The target was a metalloregulator ArsR/SmtB family transcription factor from Chromatiales.

Target sequence (residues cited without a prefix): MDLESHPFFHALSDPTRIRCLALLHAHGDLCVCDLTRALDQSQPKISRHLALLRDVGVVQARREGVWMHYHVNRELPAWAKGVLDVALPAFSATPQGRADQLAWADKAERCSPGEVND

Starting antibody Fv (heavy chain H:, light chain L:, each numbered sequentially): VH: EVQLQQSGADLVKPGASVKLSCTASGFTSTDYHIHWVKQRPEQGLEWIGRIDPEDGDTKYDPKFQGKATITTDTSSNTAYLQLSSLTSEDTAVYYCASKDIAIDSGFNYWGQGTSVTVSS VL: DIQMTQSPASLSASVGETVTITCRASGNVADLLAWYQQKQGKSPQLLVYSNKPSLDGVPSRFSGSGSGTQYSLKINSLQPEDFGSYYCQHYGRTPYTFGGGTKLEIK

A model of the two together, with the target as the first chain:
Amino acid sequence: MDLESHPFFHALSDPTRIRCLALLHAHGDLCVCDLTRALDQSQPKISRHLALLRDVGVVQARREGVWMHYHVNRELPAWAKGVLDVALPAFSATPQGRADQLAWADKAERCSPGEVND
Amino acid sequence: EVQLQQSGADLVKPGASVKLSCTASGFTSTDYHIHWVKQRPEQGLEWIGRIDPEDGDTKYDPKFQGKATITTDTSSNTAYLQLSSLTSEDTAVYYCASKDIAIDSGFNYWGQGTSVTVSS
Amino acid sequence: DIQMTQSPASLSASVGETVTITCRASGNVADLLAWYQQKQGKSPQLLVYSNKPSLDGVPSRFSGSGSGTQYSLKINSLQPEDFGSYYCQHYGRTPYTFGGGTKLEIK
């Protein structure tokens, strides 16, 4: 499916999806449980938002063992990548964005390989 | 308009349990948590825990694990705080409060508080 | 877990004075810090979140400031209705700890 601007911006218009995207943009490939912990939201809610981003084509999923990992779609058209490259660092500089980065950097409860989730 | 309505005051005996309620109305989405906060007479505020009313996900301050159990009834938009094995230390006003889970906010809505008195 | 140290525990001031209440976090809270006012017998009310006034129309004499681990609530030109207790709270990650509170008494 070709990525059109209206669905793309609709996918970005949710605060939780922006928070997910900001961490993925800054840190690349992340496990769902890292996002769940950093954002203090339930895994089903985070998985639902990530699935919506995947279905629109903003992120891609891969399975590593039993874990689902996500990253920003590496094949995004240049206009969409440009929007993310501008908007997501701006969000990461806000109080919530900075708090999310700090929560992610706390290594106490990283995902373990081999655990089933989703 | 968002409102959190709490159950009425309780007088209970030591060793018993009590279950407090907090009914939410006026929310335009399910993207909020309900938090419970304790305030002993002439003392400060203590965070007990929170629940996501959509799926029942909970988090607690470690010092309330085993004492407090937070549940929800989605059909009535009500969250509950159950306190077990009551002692005089549990005599307090208990507040529910809401926080949006996706946007930057503090606890922007508070219930009126429920007084629990533990007395022999 | 992040601990909040709030000072002073009590404060007496005259109407018209400017007062400052401070709050120190044991770790960086990234400005996710709130200030609440609680009047006798009432629920707490949000005054400031992330150094911004609450959307419910807080008087402009209340302002929050700070970053990292150090935060302040300033009340300019104190009014009789400002009498009560004040609490800081971080809300970045659980547990969402409160400061010990400041009782503001107006002389």

All structures and effects described here came from computational prediction, not measurement, and may not reflect real binding.

In our computational screen, lysine in place of H:Arg50, tyrosine in place of L:Leu32 and asparagine in place of L:Arg93 were together predicted to weaken binding greatly. The arginines had formed salt bridges with Asp40 and Asp106, respectively, while the leucine lay against Pro95, Gln96 and Ala99. The mutant could not be placed reliably on the target, and no single substitution could be blamed.

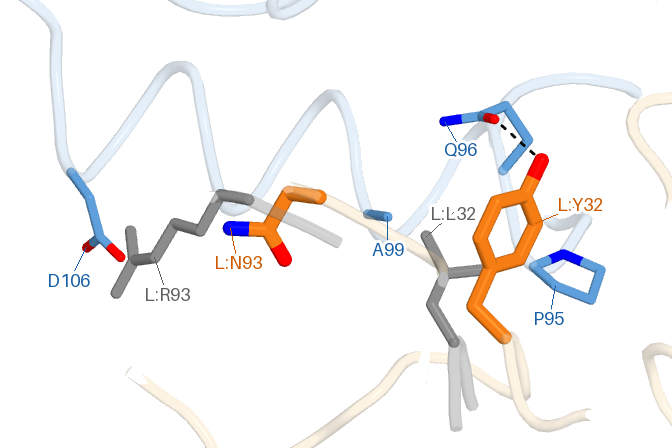
Tyrosine at L:32 and asparagine at L:93 are shown with Pro95, Gln96, Ala99 and Asp106 (old side chains gray, new orange, target residues blue). Throughout, dashed lines are the polar contacts of just the one model drawn; the text counts only contacts that most of the models share.

With phenylalanine in place of H:Ile103, the antibody was predicted to bind about as tightly as the starting design. This CDR-H3 residue had touched Pro15, and the ring also reached Arg19 and Phe91. The wider contact brought no clear benefit, so isoleucine stayed.

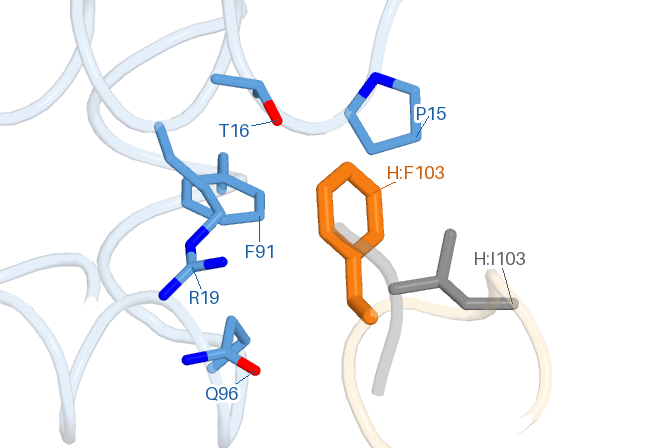
Phenylalanine at H:103 is shown with Pro15, Thr16, Arg19, Phe91 and Gln96.

For the mutant with aspartate in place of L:Leu32 and glutamate in place of L:Ser50, predicted binding was far worse. Both original residues had rested on Pro95, and no dependable complex emerged without them. Two carboxylates beside a nonpolar proline ring may have been too costly to strip of water.

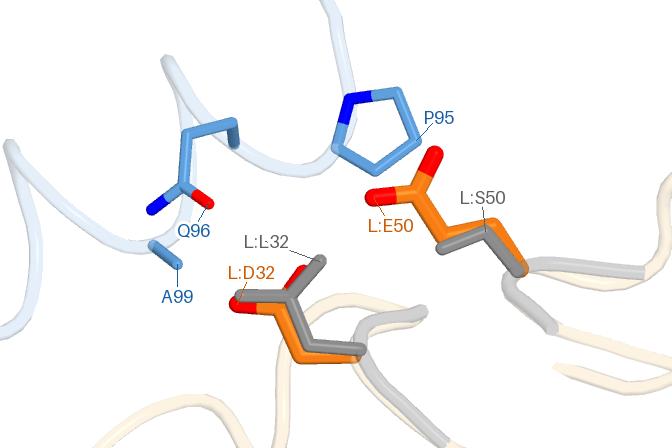
Aspartate at L:32 and glutamate at L:50, laid onto the earlier design's pose, are shown with Pro95, Gln96 and Ala99.

With proline in place of H:Asp55, alanine in place of H:Ile101 and valine in place of L:Leu32, predicted affinity decreased. Proline still touched Ser42 but lost the hydrogen bond to it. Alanine only grazed Pro15, whereas isoleucine had packed against Gln41 and Lys45 and made backbone hydrogen bonds to Arg19 and Gln41. Valine kept Pro95 and Ala99 but missed Gln96. Elsewhere, H:Asp31 gained a hydrogen bond to His49, but both it and H:Glu54 lost salt bridges to Lys45, and H:Asp57 left Ser42. The losses probably added up.

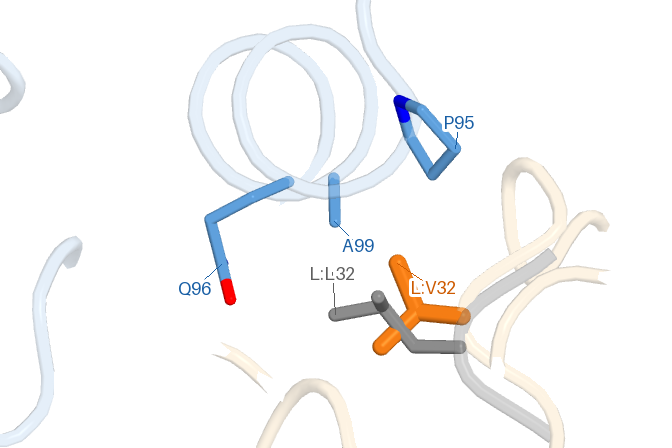
Valine at L:32 is shown with Pro95, Gln96 and Ala99.

Serine in place of H:Asp52, glutamate in place of H:Asp55 and serine in place of H:Asp104 gave much poorer predicted binding. The aspartates had, respectively, paired with Lys45, hydrogen-bonded to Ser42 and brushed Pro95 and Gln96. No trustworthy binding mode remained, and removing a countercharge for Lys45 was one plausible cause.

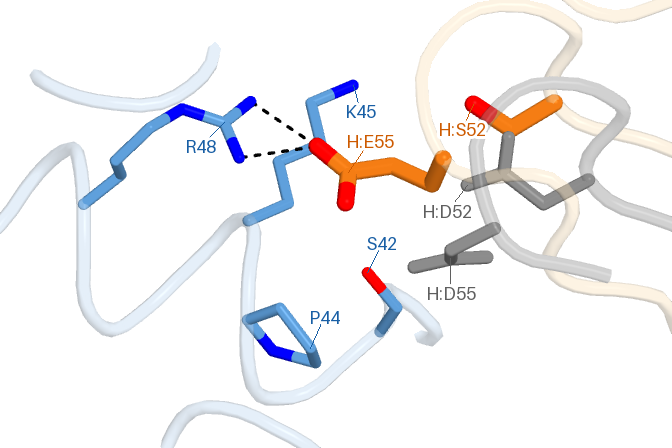
Glutamate at H:55 and serine at H:52 are shown with Ser42, Pro44, Lys45 and Arg48.

Phenylalanine in place of L:Tyr91 was predicted to strengthen binding, and this mutant became the current lead. Neither ring held a consistent contact with the target, so the contacts did not explain the gain. Removing the hydroxyl might have altered how CDR-L3 sat against neighboring loops.

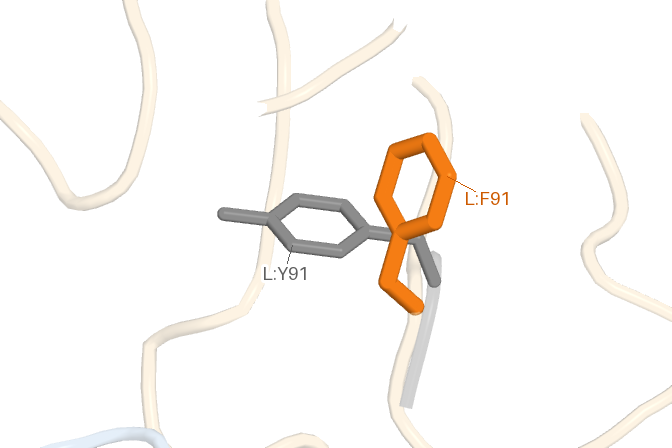
Phenylalanine at L:91 is shown, with no target residue close enough to be drawn.

With tyrosine in place of H:Thr30, lysine in place of H:Arg50 and tyrosine in place of L:Thr94, the antibody was expected to bind far more loosely than the current lead. H:Thr30 had made a backbone hydrogen bond to Lys45, H:Arg50 had paired with Asp40, and L:Thr94 had skimmed that same aspartate. The model found no convincing arrangement. Both mutants with lysine at H:50 had now fared badly, hinting that Asp40 preferred arginine's broad guanidinium group, although neither isolated that substitution.

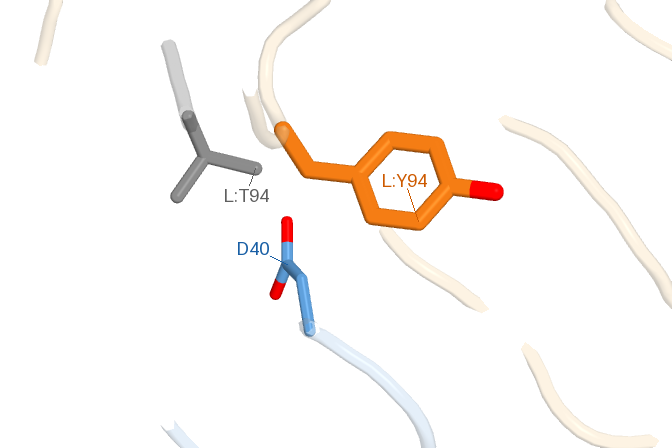
Tyrosine at L:94 is shown with Asp40.

For the mutant with tyrosine in place of H:Ala102, glutamate in place of H:Asp104 and asparagine in place of L:Leu32, the modelled interface bound better. Tyrosine packed against Pro15, which alanine had only brushed in the current lead. Aspartate had hardly reached Gln96, but the longer glutamate lay against Pro95 and Gln96 and hydrogen-bonded to the target's Thr94 and the Gln96 backbone. Asparagine stayed on Pro95 and bonded to its backbone, giving up Gln96 and Ala99; L:Ala30 also lost Ala99. Better reach and polar pairing may have outweighed the lost packing. All three substitutions were carried forward, their individual shares unknown.

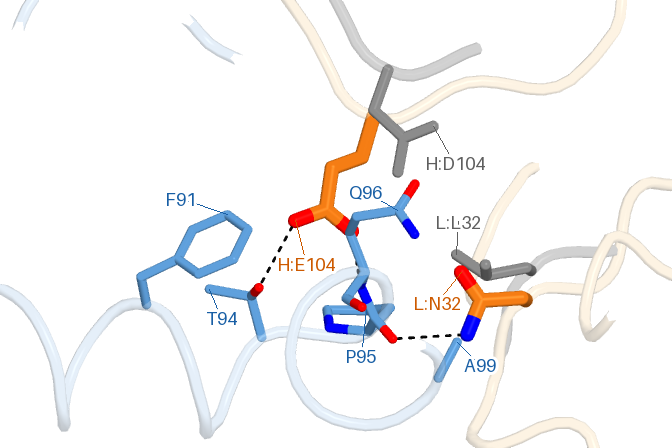
Asparagine at L:32 and glutamate at H:104 are shown with the target's Phe91, Thr94, Pro95, Gln96 and Ala99.

With arginine in place of H:Lys99 and methionine in place of H:Glu104, predicted affinity increased over the current lead, and both were kept. Arginine, like lysine, made only glancing contact with Gln96. Methionine gave up glutamate's hydrogen bonds and Pro95 contact, and settled against Pro15, Arg19, Phe91 and Gln96. A flexible, nonpolar side chain seemed to suit this partly hydrophobic patch, though the arginine could also have contributed.

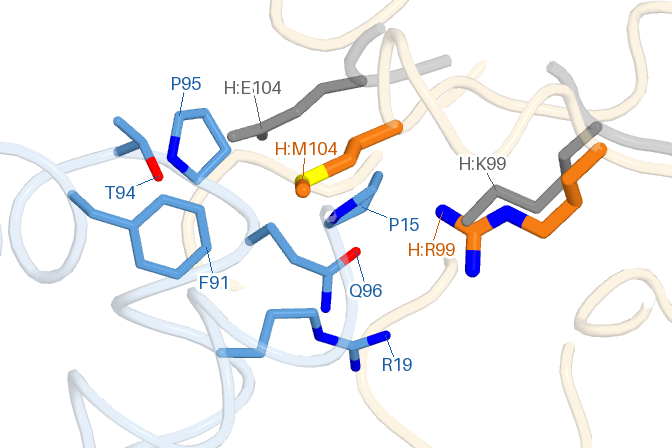
Methionine at H:104 and arginine at H:99 are shown with the target's Pro15, Arg19, Phe91, Thr94, Pro95 and Gln96.

Threonine in place of H:Asp31, with serine in place of L:Asp31, led to much poorer computed binding. In the current lead, H:Asp31 was a hub despite the like charge of nearby Asp14. It formed salt bridges with Lys45 and Arg48, hydrogen bonds with Thr16 and His49, and a backbone hydrogen bond with Gln41. Threonine held none of these. Serine kept the light chain's contact with Pro95 but lost the salt bridge to Arg98. H:Met104 also slipped off Phe91, and L:Ser50 off Pro95. Losing charge pairs on both chains was the likely cause.

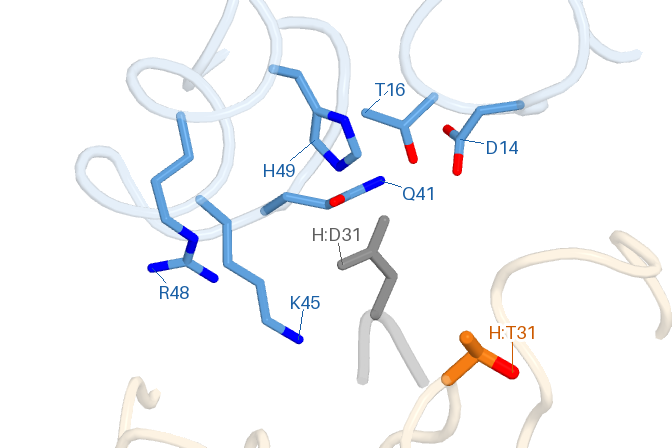
Threonine at H:31 is shown with Asp14, Thr16, Gln41, Lys45, Arg48 and His49.

In the screen, threonine in place of H:Asp31, tryptophan in place of L:Asn32 and tyrosine in place of L:Arg93 were predicted to weaken binding severely. No reliable complex was obtained. The substitutions removed the same CDR-H1 carboxylate, the asparagine bonded to the Pro95 backbone, and an arginine that by now scarcely reached Asp106. Threonine at H:31 was again a suspect, but tryptophan might also have crowded Pro95.

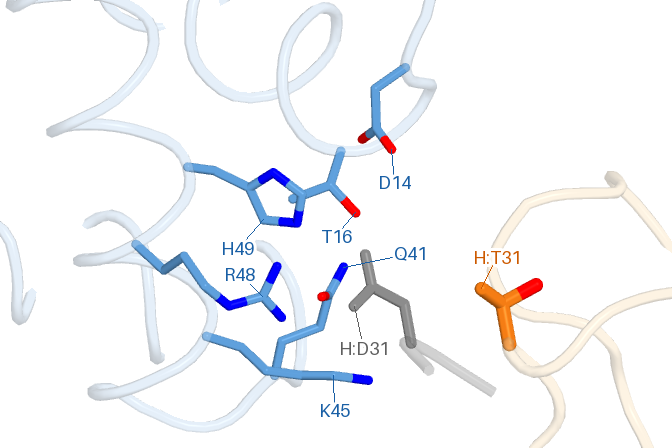
Threonine at H:31 is shown with Asp14, Thr16, Gln41, Lys45, Arg48 and His49.

With arginine in place of L:Ser50, the antibody was predicted to bind more loosely than the current lead. Arginine kept serine's contact with Pro95 and added a hydrogen bond to Gln96, but H:Met104 came away from Pro15 and Arg19. The long side chain may have shifted the fit, trading valuable packing for one polar contact.

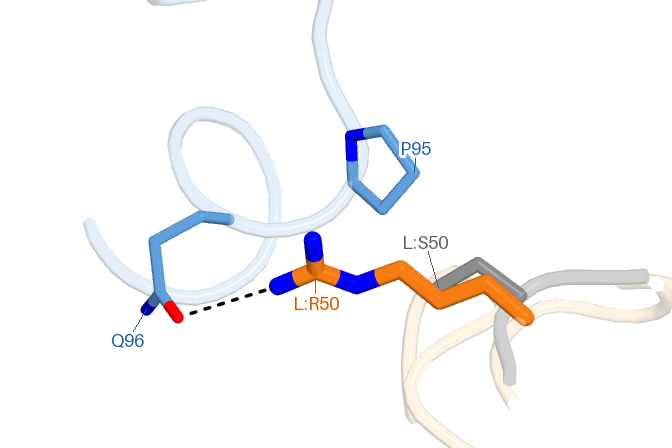
Arginine at L:50 is shown with Pro95 and Gln96.

For the mutant with valine in place of L:Asp31, modelled binding was worse. Aspartate had lain against Pro95 and paired with Arg98, whereas valine only skimmed both. This single substitution supported the value of a negative charge here in CDR-L1.

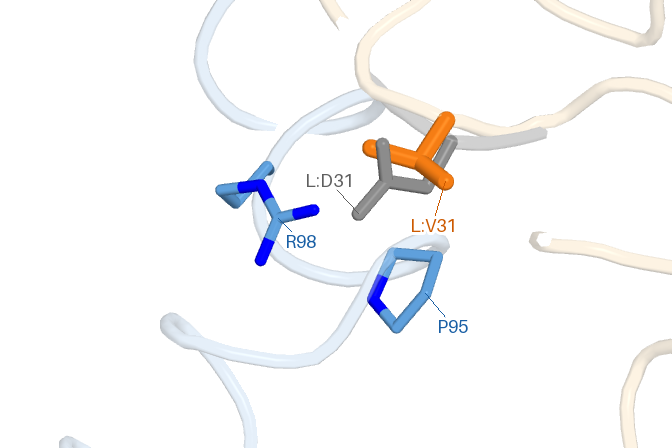
Valine at L:31 is shown with Pro95 and Arg98.

With asparagine in place of H:Asp52, predicted affinity fell far below that of the current lead. The salt bridge to Lys45 gave way to faint contact with Gln41 and Lys45, and H:Asp31 lost its salt bridge to Arg48. Because asparagine is almost the same size as aspartate, the charge was probably what mattered.

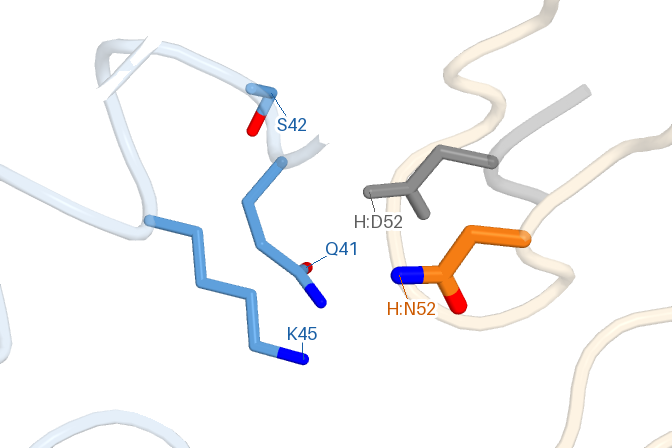
Asparagine at H:52 is shown with Gln41, Ser42 and Lys45.

Glutamine in place of H:Asp52, with histidine in place of H:Asp57, gave poorer predicted binding. Histidine rested on Ser42 as aspartate had, while glutamine packed against Lys45 without a salt bridge. That packing may have made the drop smaller than with asparagine, though the histidine clouded the comparison.

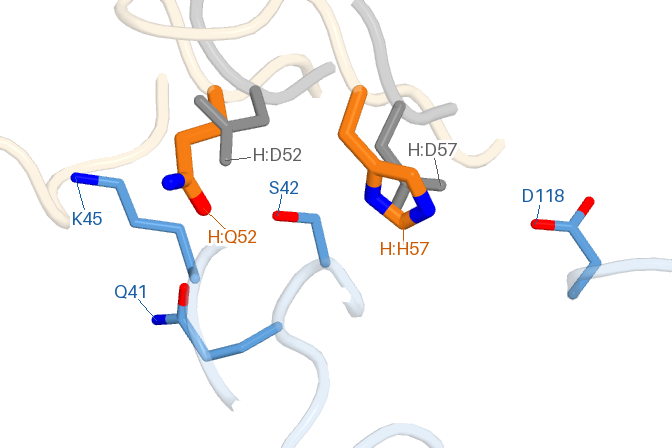
Glutamine at H:52 and histidine at H:57 are shown with Gln41, Ser42, Lys45 and Asp118.

Tryptophan in place of L:Tyr96 was predicted to leave binding essentially unchanged. Tyrosine's hydrogen bond to Asp40 disappeared, and tryptophan found no lasting contact. Meanwhile H:Arg99 gained a hydrogen bond to Gln96, and L:Asn28 left Leu102. These changes may have offset one another, and tyrosine was retained.

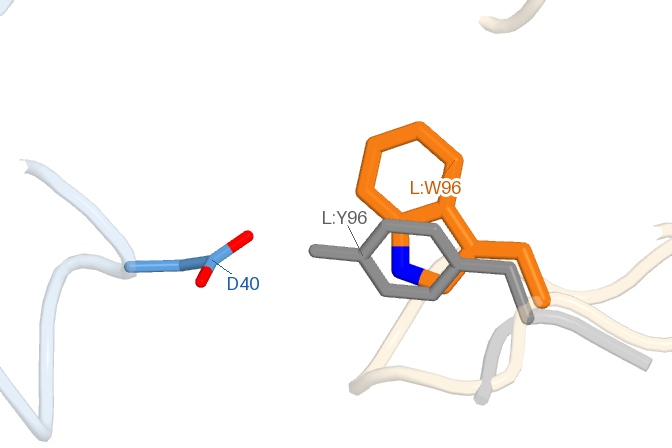
Tryptophan at L:96 is shown with Asp40.

The best design overall carried H:Arg99, H:Tyr102, H:Met104, L:Asn32 and L:Phe91. It was predicted to bind far better than the starting antibody, with a confidently modelled interface.

Its sequence: VH: EVQLQQSGADLVKPGASVKLSCTASGFTSTDYHIHWVKQRPEQGLEWIGRIDPEDGDTKYDPKFQGKATITTDTSSNTAYLQLSSLTSEDTAVYYCASRDIYIMSGFNYWGQGTSVTVSS VL: DIQMTQSPASLSASVGETVTITCRASGNVADNLAWYQQKQGKSPQLLVYSNKPSLDGVPSRFSGSGSGTQYSLKINSLQPEDFGSYYCQHFGRTPYTFGGGTKLEIK

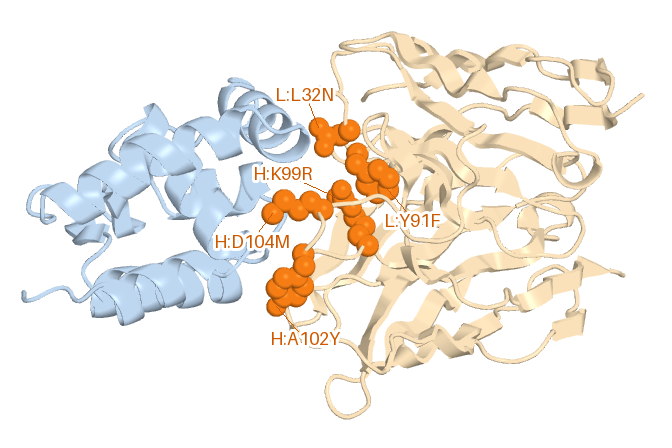
The whole final complex is shown with the target pale blue, the binder pale orange and side chains differing from the start as orange spheres.

For this target, the predictions favored carboxylates facing its basic residues: H:Asp31, H:Asp52 and H:Glu54 around Lys45 and Arg48, and L:Asp31 at Arg98. Asp40 was met by the positive H:Arg50 and H:Lys59, while its hydrogen bond with L:Tyr96 appeared dispensable. In CDR-H3, the favored design put tyrosine at H:102 against Pro15 and a flexible, nonpolar methionine at H:104 against Pro15, Arg19, Phe91 and Gln96. Beside Pro95 it used compact, neutral polar residues, L:Asn32 and L:Ser50, and away from direct contact phenylalanine was preferred at L:91. The predictions argued against neutralizing the key aspartates, especially H:Asp52, and against bulky or charged residues at L:50 and, less certainly, L:32. An added contact was worth judging by what it displaced elsewhere.